The target is a Ner winged helix-turn-helix DNA-binding domain-containing protein from Rhodobacterales.

Target sequence: MRQPTAADLRKHERVKFQLRLVGSSLAEVSRRIGVTQGAVCMVSIGRKRSKNIEAAIAAELGQSPEELWPKRYPERSTAAT

Starting minibinder: KSEKNLQIPLRILDRASKIFFKIVDRYSRDIRQAPPDSEIVRQRKRQIVQLEKDYMAWVDEQYKRYK

Co-folded model of the target and the binder:
Amino acid sequence: MRQPTAADLRKHERVKFQLRLVGSSLAEVSRRIGVTQGAVCMVSIGRKRSKNIEAAIAAELGQSPEELWPKRYPERSTAAT
Amino acid sequence: KSEKNLQIPLRILDRASKIFFKIVDRYSRDIRQAPPDSEIVRQRKRQIVQLEKDYMAWVDEQYKRYK
């Protein structure tokens, strides 16, 4: 995904809110895994893909990346490869 | 060229989220400091649910402005 959709941006803002509720943030995720805040932000928004960063954000919320961004992992079900 | 650039001004959204997050911090502190099951704790939890709804509605409205 090179251009975020409105849904992508909405999800990004909700992720930021939900991280704050659990006492974390995208900045905290970036510090934890040793990447820049900008990189984490771009992945959260959907401008870039990174399985490491996506996994880290989802783990902070107690989810898998497939649960958090089902549209990013449509081929993880039984249907395709 | 597109009819709408999906690049909503990220600085505006980031600034507004900081305002909402300061309120979340205040409400979370109130919940932590008040007696469990107090009316304040119940009120703050309801306010957090509503605050998230209000924030997401505000985000949706910003998207309409830049369509």
């Amino acid at each position: 995904m090179r251009q975020p959709t409105a849904a992508d941006l909405r999800k990004h803002e909700r992720v930021k809110f939900q991280l704050r509720l659990v006492g974390s943030s995208l900045a905290e995720v970036s510090r934890r895994i040793g990447v820049t805040q900008g990189a984490v932000c771009m992945v959260s928004i959907g401008r870039k893909r990174s399985k490491n960063i996506e996994a880290a954000i989802a783990a902070e919320l107690g989810q898998s990346p497939e649960e958090l961004w089902p549209k990013r992992y449509p081929e993880r079900s039984t249907a395709a490869t | 060229k597109s009819e709408k650039n999906l690049q909503i001004p990220l600085r505006i959204l980031d600034r507004a989220s900081k305002i909402f997050f300061k309120i979340v911090d205040r409400y979370s502190r109130d919940i932590r400091q008040a007696p469990p099951d107090s009316e304040i704790v119940r009120q703050r939890k309801r306010q957090i649910v509503q605050l998230e709804k209000d924030y997401m509605a505000w985000v949706d409205e910003q998207y309409k402005r830049y369509k």

All structures and binding outcomes here are a computer model's predictions, not measurements.

Is the binder replacement F21A predicted to help, hurt or make no difference?

It hurts badly. In the first helix, F21 lies against the target's K16, F17 and R20. With alanine, the model cannot place the binder reliably, suggesting that the starting interface depends on this ring.

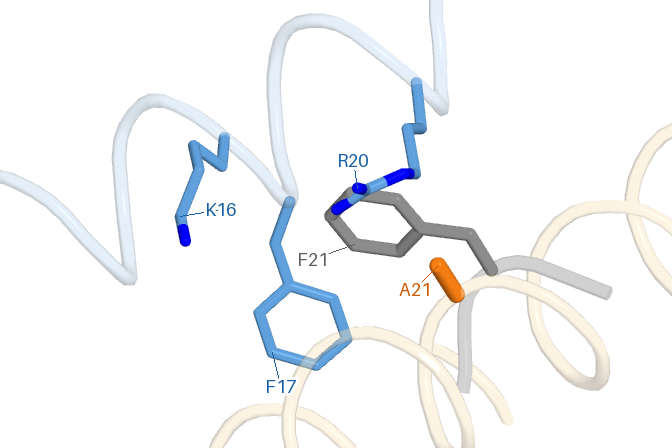
F21A beside target K16, F17 and R20, with the old side chain gray, the new one orange and target residues blue. Here and below, any dashes link polar atoms that lie close in one sampled model; the text goes by what most predictions agree on, which may be fewer bonds.

Would the E52L/D60M variant be expected to bind less well than the parent sequence, the best design so far?

Yes, far less well. In the second helix, E52 rests on target F17 and D60 forms a salt bridge with target R10. The variant has no dependable binding position. Losing acids near target arginines may be why, though neither replacement is tested alone.

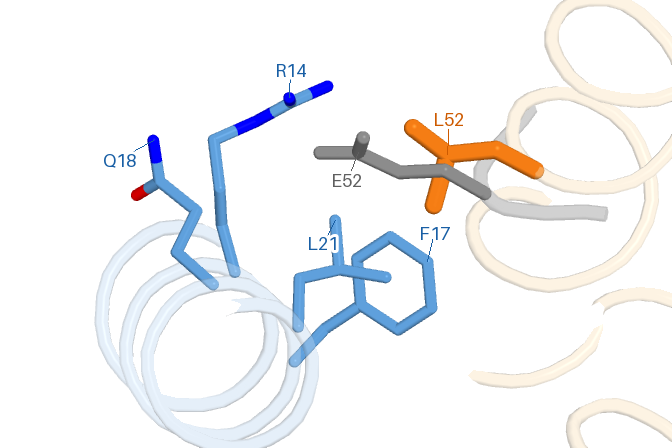
E52L with target R14, F17, Q18 and L21.

Does F20V/F21A make the binder less effective in the model?

No, it is about equally effective, and the parent sequence stays. A21 retains only target R20, but V20 reaches target F17, whereas F20 has no stable contact. Since F21A alone fares so badly, valine appears to compensate for the missing ring.

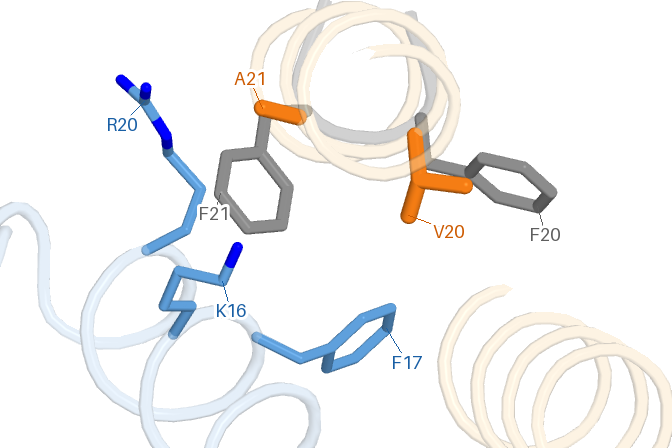
F20V/F21A near target K16, F17 and R20.

Would you expect P9L/S28L/Y63I to destabilise the complex?

No, it is likely much more stable, and this becomes the parent sequence. Binder L9 grazes target L9 and binder L28 meets target L21, both from previously unengaged positions. I63 keeps tyrosine's contact with target A6 and adds target L9 and R10. Binder E3 also gains bonds to target Q3 and R47, and binder L6 settles on target P4. Removing proline may steady the first helix while the aliphatic side chains extend the packing, but their contributions cannot be separated.

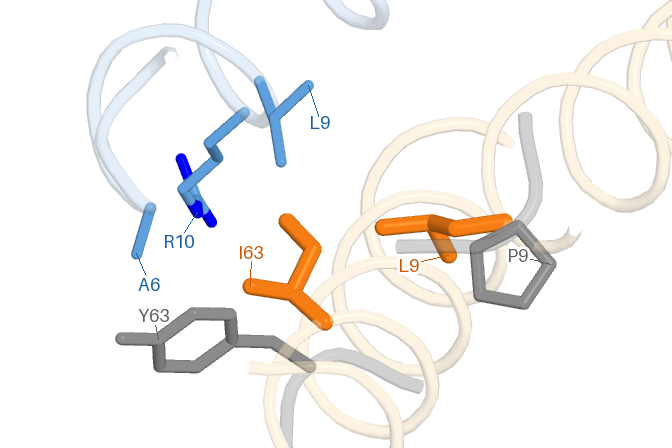
Y63I and P9L with target A6, L9 and R10.

How does F21I rate in the prediction: helpful, harmful or neutral?

Neutral, so it is not kept. Isoleucine touches target R20 but gives up the ring's contacts with K16 and F17. The broader interface may now rely less on this position.

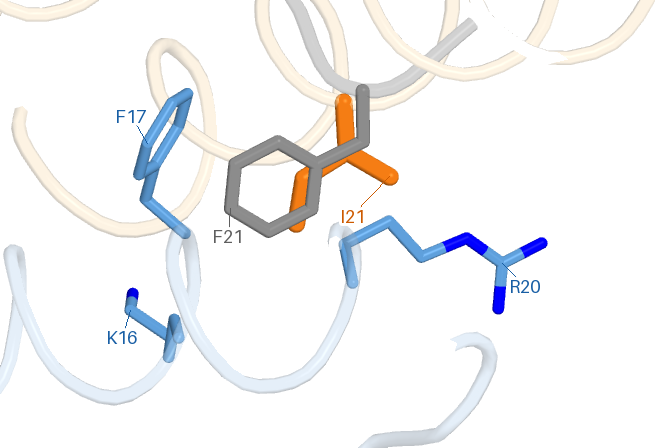
F21I beside target K16, F17 and R20.

Would the F21Y variant have weaker predicted binding than the parent sequence?

No, about the same, and F21 stays. Tyrosine preserves the packing against target K16, F17 and R20 and adds a hydrogen bond to the F17 backbone. Binder S17 loses its hydrogen bond to target K16, perhaps cancelling the gain.

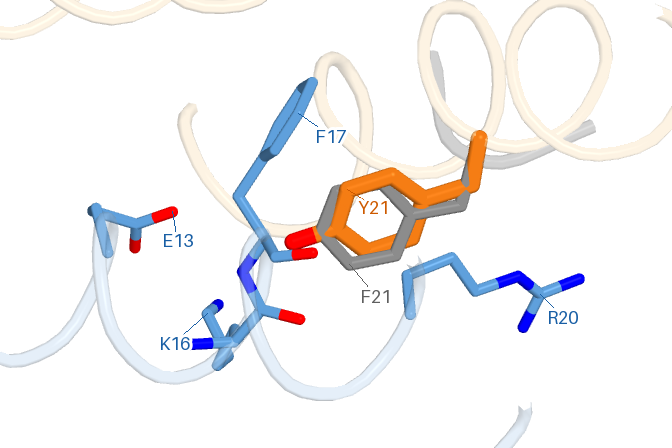
F21Y among target E13, K16, F17 and R20.

Does F20V render the binder less effective at binding, as modelled?

No, more effective, and it joins the parent sequence. Phenylalanine here makes no lasting contact, while valine sits against target F17. This step isolates the replacement, and suggests that a compact hydrophobic side chain fits better beside that ring.

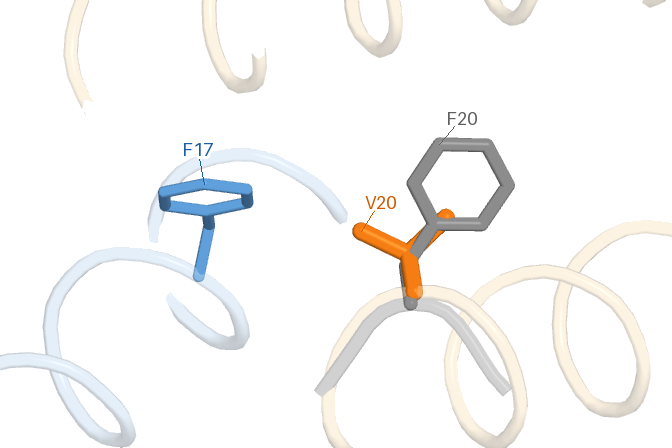
F20V next to target F17.

Is E52D/Y55H likely to destabilise the complex?

Yes, predicted stability falls, and the pair is dropped. D52 keeps glutamate's salt bridge to target R14 and its contact with F17. H55 loses tyrosine's hydrogen bond to target E13 and only skims E13 and F17. Either the shorter acid or the smaller, polar ring could fit less well.

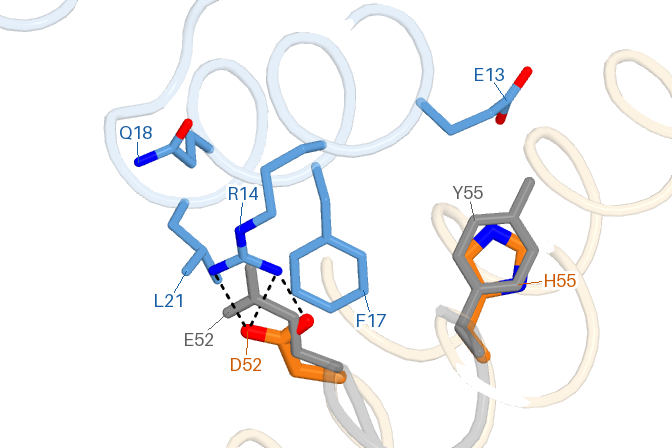
E52D/Y55H with target E13, R14, F17, Q18 and L21.

Should F21A/R29A/Y55F help, hurt or leave computed binding alone?

It leaves binding about the same and is not adopted. A21 keeps only target R20, and binder position 29 has no stable contact either way. F55 cannot hydrogen-bond to target E13, so losing that bond is unlikely to explain the previous step by itself.

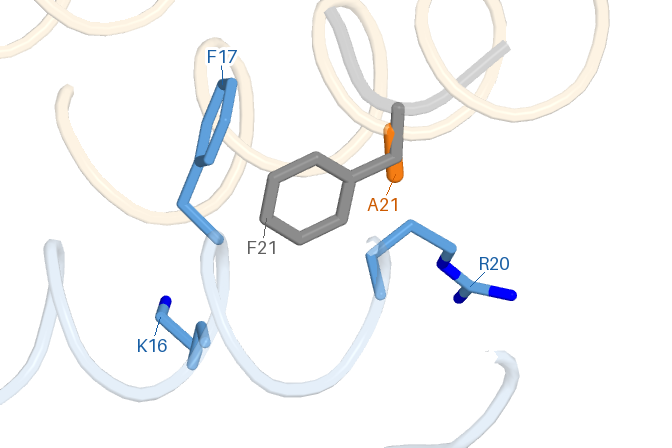
F21A against target K16, F17 and R20.

Would L6I/E52N bind less well than the parent sequence in the model?

No, about as well, so nothing changes. I6 holds target P4 but loses leucine's contact with target L9, and N52 stays on target F17 without the salt bridge to R14. Binder K67 also leaves target L9, while binder Y55 gains packing against target E13 and F17, possibly offsetting these losses.

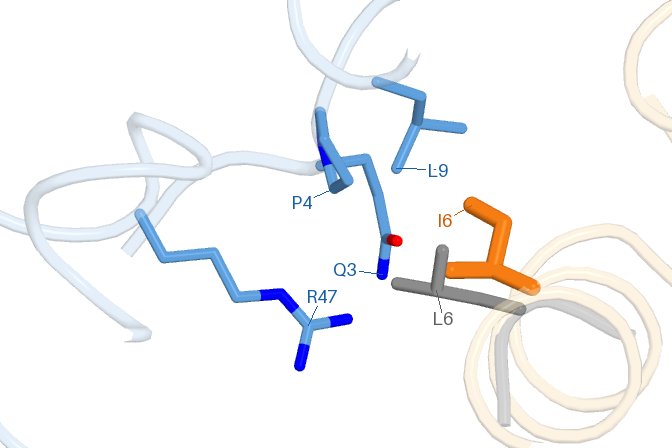
L6I near target Q3, P4, L9 and R47.

Is F21A/E52R predicted to make the binder less effective?

No, it is about equally effective and is set aside. A21 again touches only target R20. R52 stays against target F17 but trades the salt bridge with R14 for a close approach of like charges, suggesting that charge here is not decisive. Binder K67 picks up target T5 and A6 as binder L6 loses target L9.

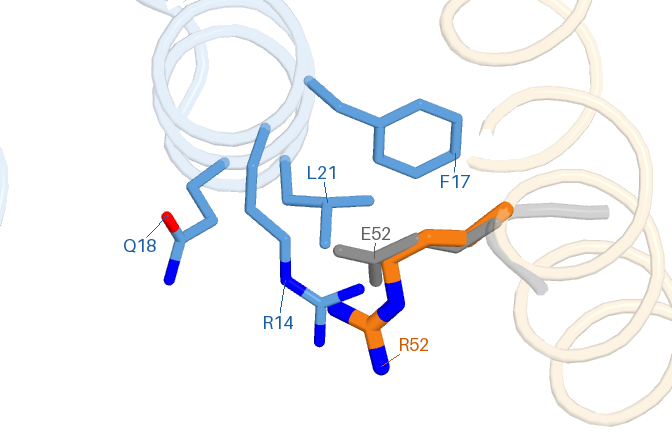
E52R beside target R14, F17, Q18 and L21.

Would you expect L13R/F21E/I48Y to make the complex less stable?

Yes, probably far less, and it is rejected. In the parent sequence, L13 lies on target E13, F21 on target K16, F17 and R20, and I48 on target L21. The variant finds no convincing placement. Adding charges and a bulky ring to these packing sites may be too disruptive, but no single replacement can be blamed.

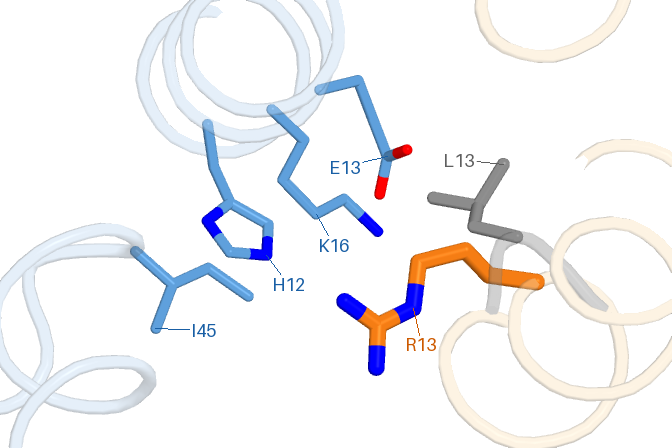
L13R with target H12, E13, K16 and I45.

Is Y55F helpful, harmful or neutral for predicted binding?

Neutral, and tyrosine stays. Without the hydroxyl, the hydrogen bond to target E13 disappears and the ring just brushes E13 and F17. That bond therefore seems dispensable.

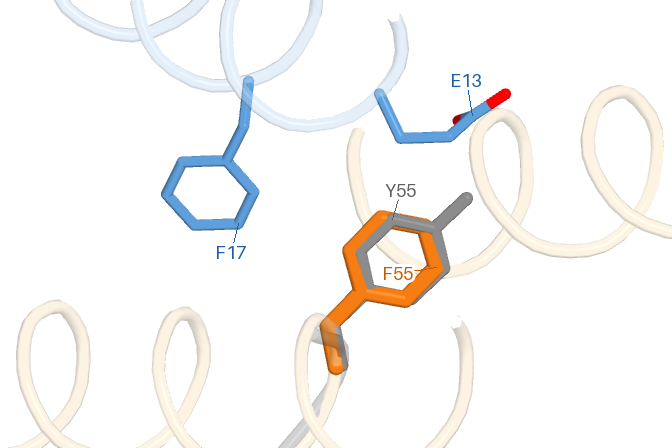
Y55F near target E13 and F17.

Would the F21A/R29A variant be expected to bind less well than the parent sequence?

No, about as well, and it is not carried forward. Alanine at 21 gives up target K16 and F17 but keeps R20, position 29 remains unengaged, and binder L6 slips off target L9. With V20 present, the F21 ring again looks optional.

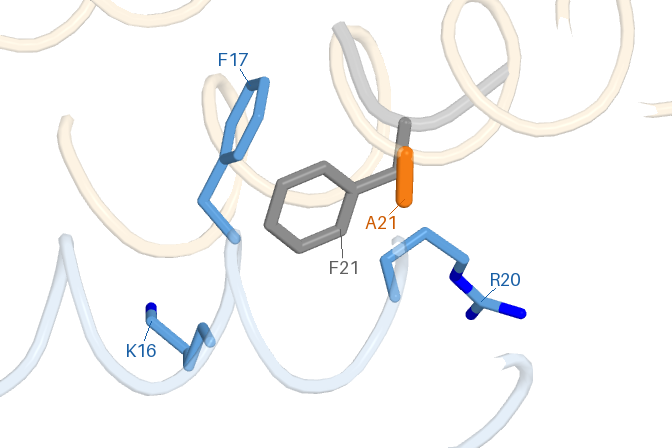
F21A alongside target K16, F17 and R20.

Does L6A/S17N leave the binder less effective in the prediction?

Yes, less effective, so it is discarded. Alanine loses leucine's hold on target P4 and L9, and binder E3 loses its bonds to target Q3 and R47. N17 keeps serine's hydrogen bond to target K16 and adds another to E13. The loosened start of the first helix is the likelier cause, though this step does not isolate it.

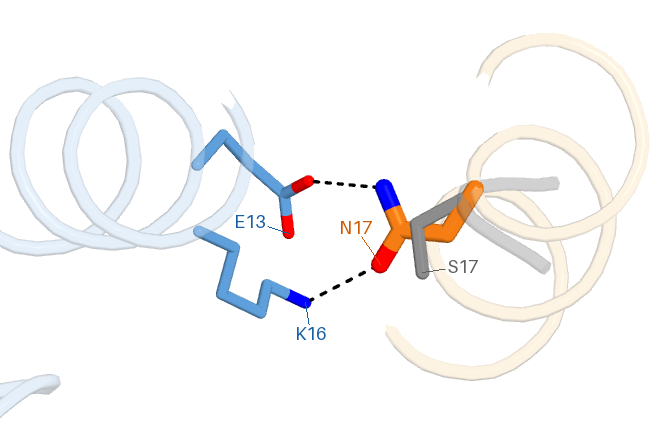
S17N with target E13 and K16.

Should L6Y/D25Y/M56K be expected to destabilise the complex?

Yes, severely, and the parent sequence stands. Y6 shifts from target P4 and L9 to Q3, and Y25 forfeits the salt bridge to target R20. K56 exchanges methionine's packing across target R10, E13 and R14 for a positive charge near R14. Binder E3 and E52 lose their salt bridges too, and binder L9 takes over from K67 on target L9. Lost packing and poorer charge pairing probably both contribute.

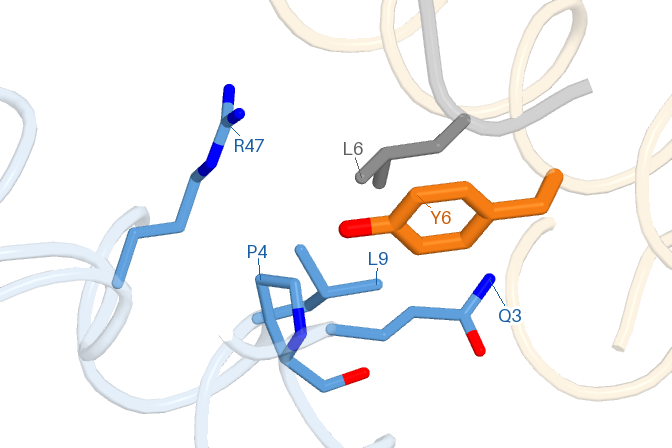
L6Y among target Q3, P4, L9 and R47.

Does K1M/F21A help, hurt or do little for modelled binding?

It helps, and both replacements enter the parent sequence. Unlike K1, M1 hydrogen-bonds to target Q3, using its backbone. A21 keeps only target R20, while binder I48 gains target F17. Binder E3 releases target Q3, and K67 releases target P4 and L9. F21A brings no gain in other combinations, which hints at a role for K1M, but that replacement is untested alone.

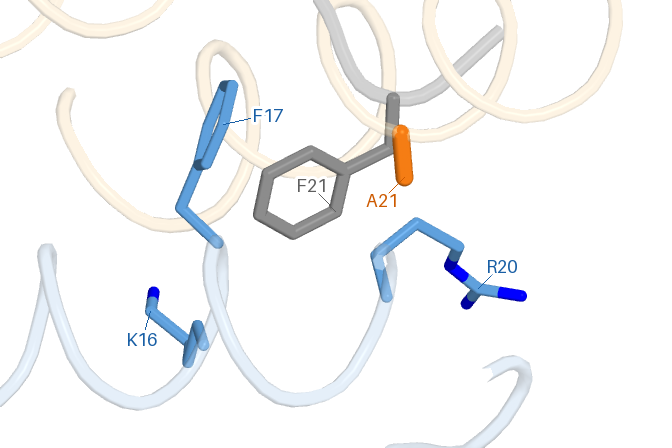
F21A near target K16, F17 and R20.

Would L13H/D37N/K67Q be predicted to bind less well than the parent sequence?

No, about as well, and it is not retained. H13 lies against target E13 as leucine does. In the binder's loops, position 37 remains without a stable contact, and Q67 grazes target A6 where lysine has no regular partner.

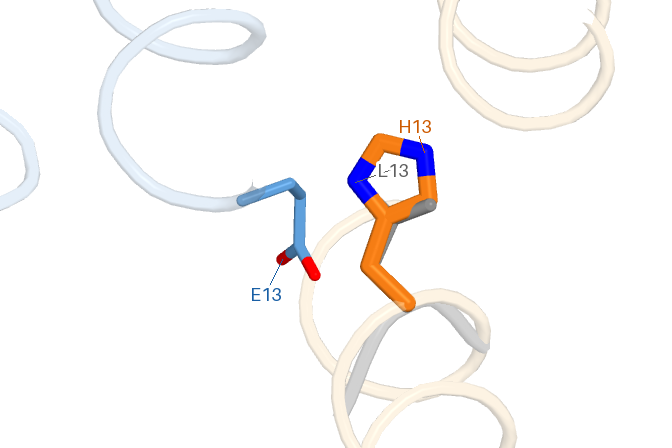
L13H beside target E13.

Does L13K/S17Y/A21E render the binder less effective, as computed?

Yes, less effective, so it is dropped. K13 keeps leucine's packing on target E13 and adds a salt bridge to it and a hydrogen bond to H12, but sits near positively charged target K16. Y17 leans on K16 and bonds to its backbone, replacing serine's hydrogen bond. E21 adds a salt bridge to alanine's contact with target R20. Binder D14 pairs with target K16 but approaches acidic E13. Repulsion and the cost of burying charges may outweigh the new bonds, although the contacts do not settle this.

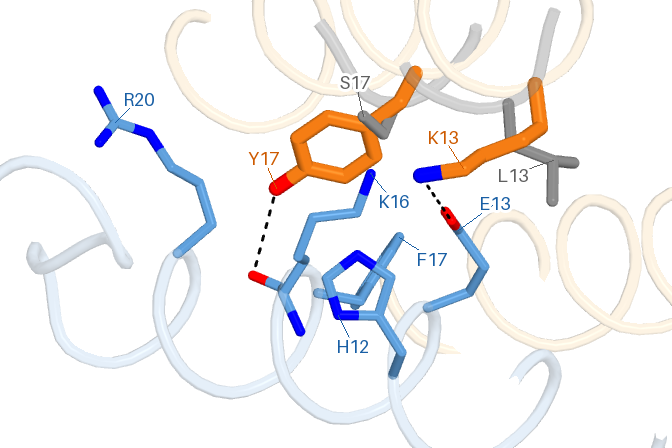
L13K and S17Y with target H12, E13, K16, F17 and R20.

The best design overall carries K1M/P9L/F20V/F21A/S28L/Y63I. Its interface is confidently modelled, and its predicted binding is far better than that of the starting design.

Final sequence: MSEKNLQILLRILDRASKIVAKIVDRYLRDIRQAPPDSEIVRQRKRQIVQLEKDYMAWVDEQIKRYK

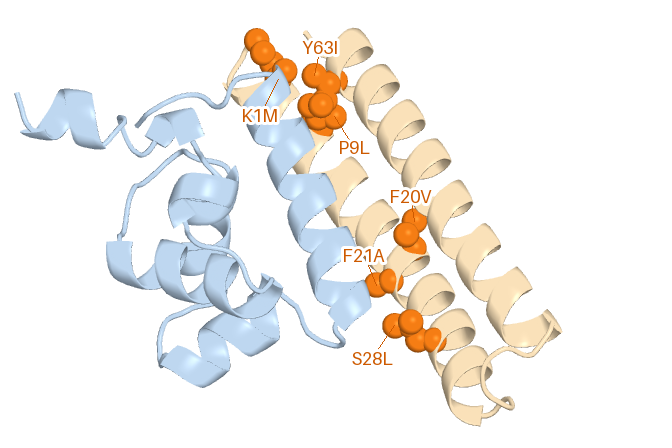
The final complex, with the target pale blue, the binder pale orange and side chains that differ from the start as orange spheres.

What does this target want from a binder?

The predictions favor hydrophobic packing spread along both helices. Binder V20, V24, L28, I48 and L51 cover target F17 and L21, with valine preferred over phenylalanine at 20. Binder L13, M56 and V59 lie around target E13, while L6 and I63 cover the patch formed by target P4, A6 and L9. Acidic binder residues E3, D25, E52 and D60 pair with target R47, R20, R14 and R10, respectively, though the charge at 52 appears negotiable. Binder position 55 accepts tyrosine or phenylalanine, and 21 can shrink to alanine when V20 is present.

The predictions disfavor F21A without that support. They also disfavor combinations that put alanine or tyrosine at binder position 6, remove the acids at 25 or 60, place a positive charge at 13 or 56, or pair D52 with H55, though these warnings all come from grouped replacements.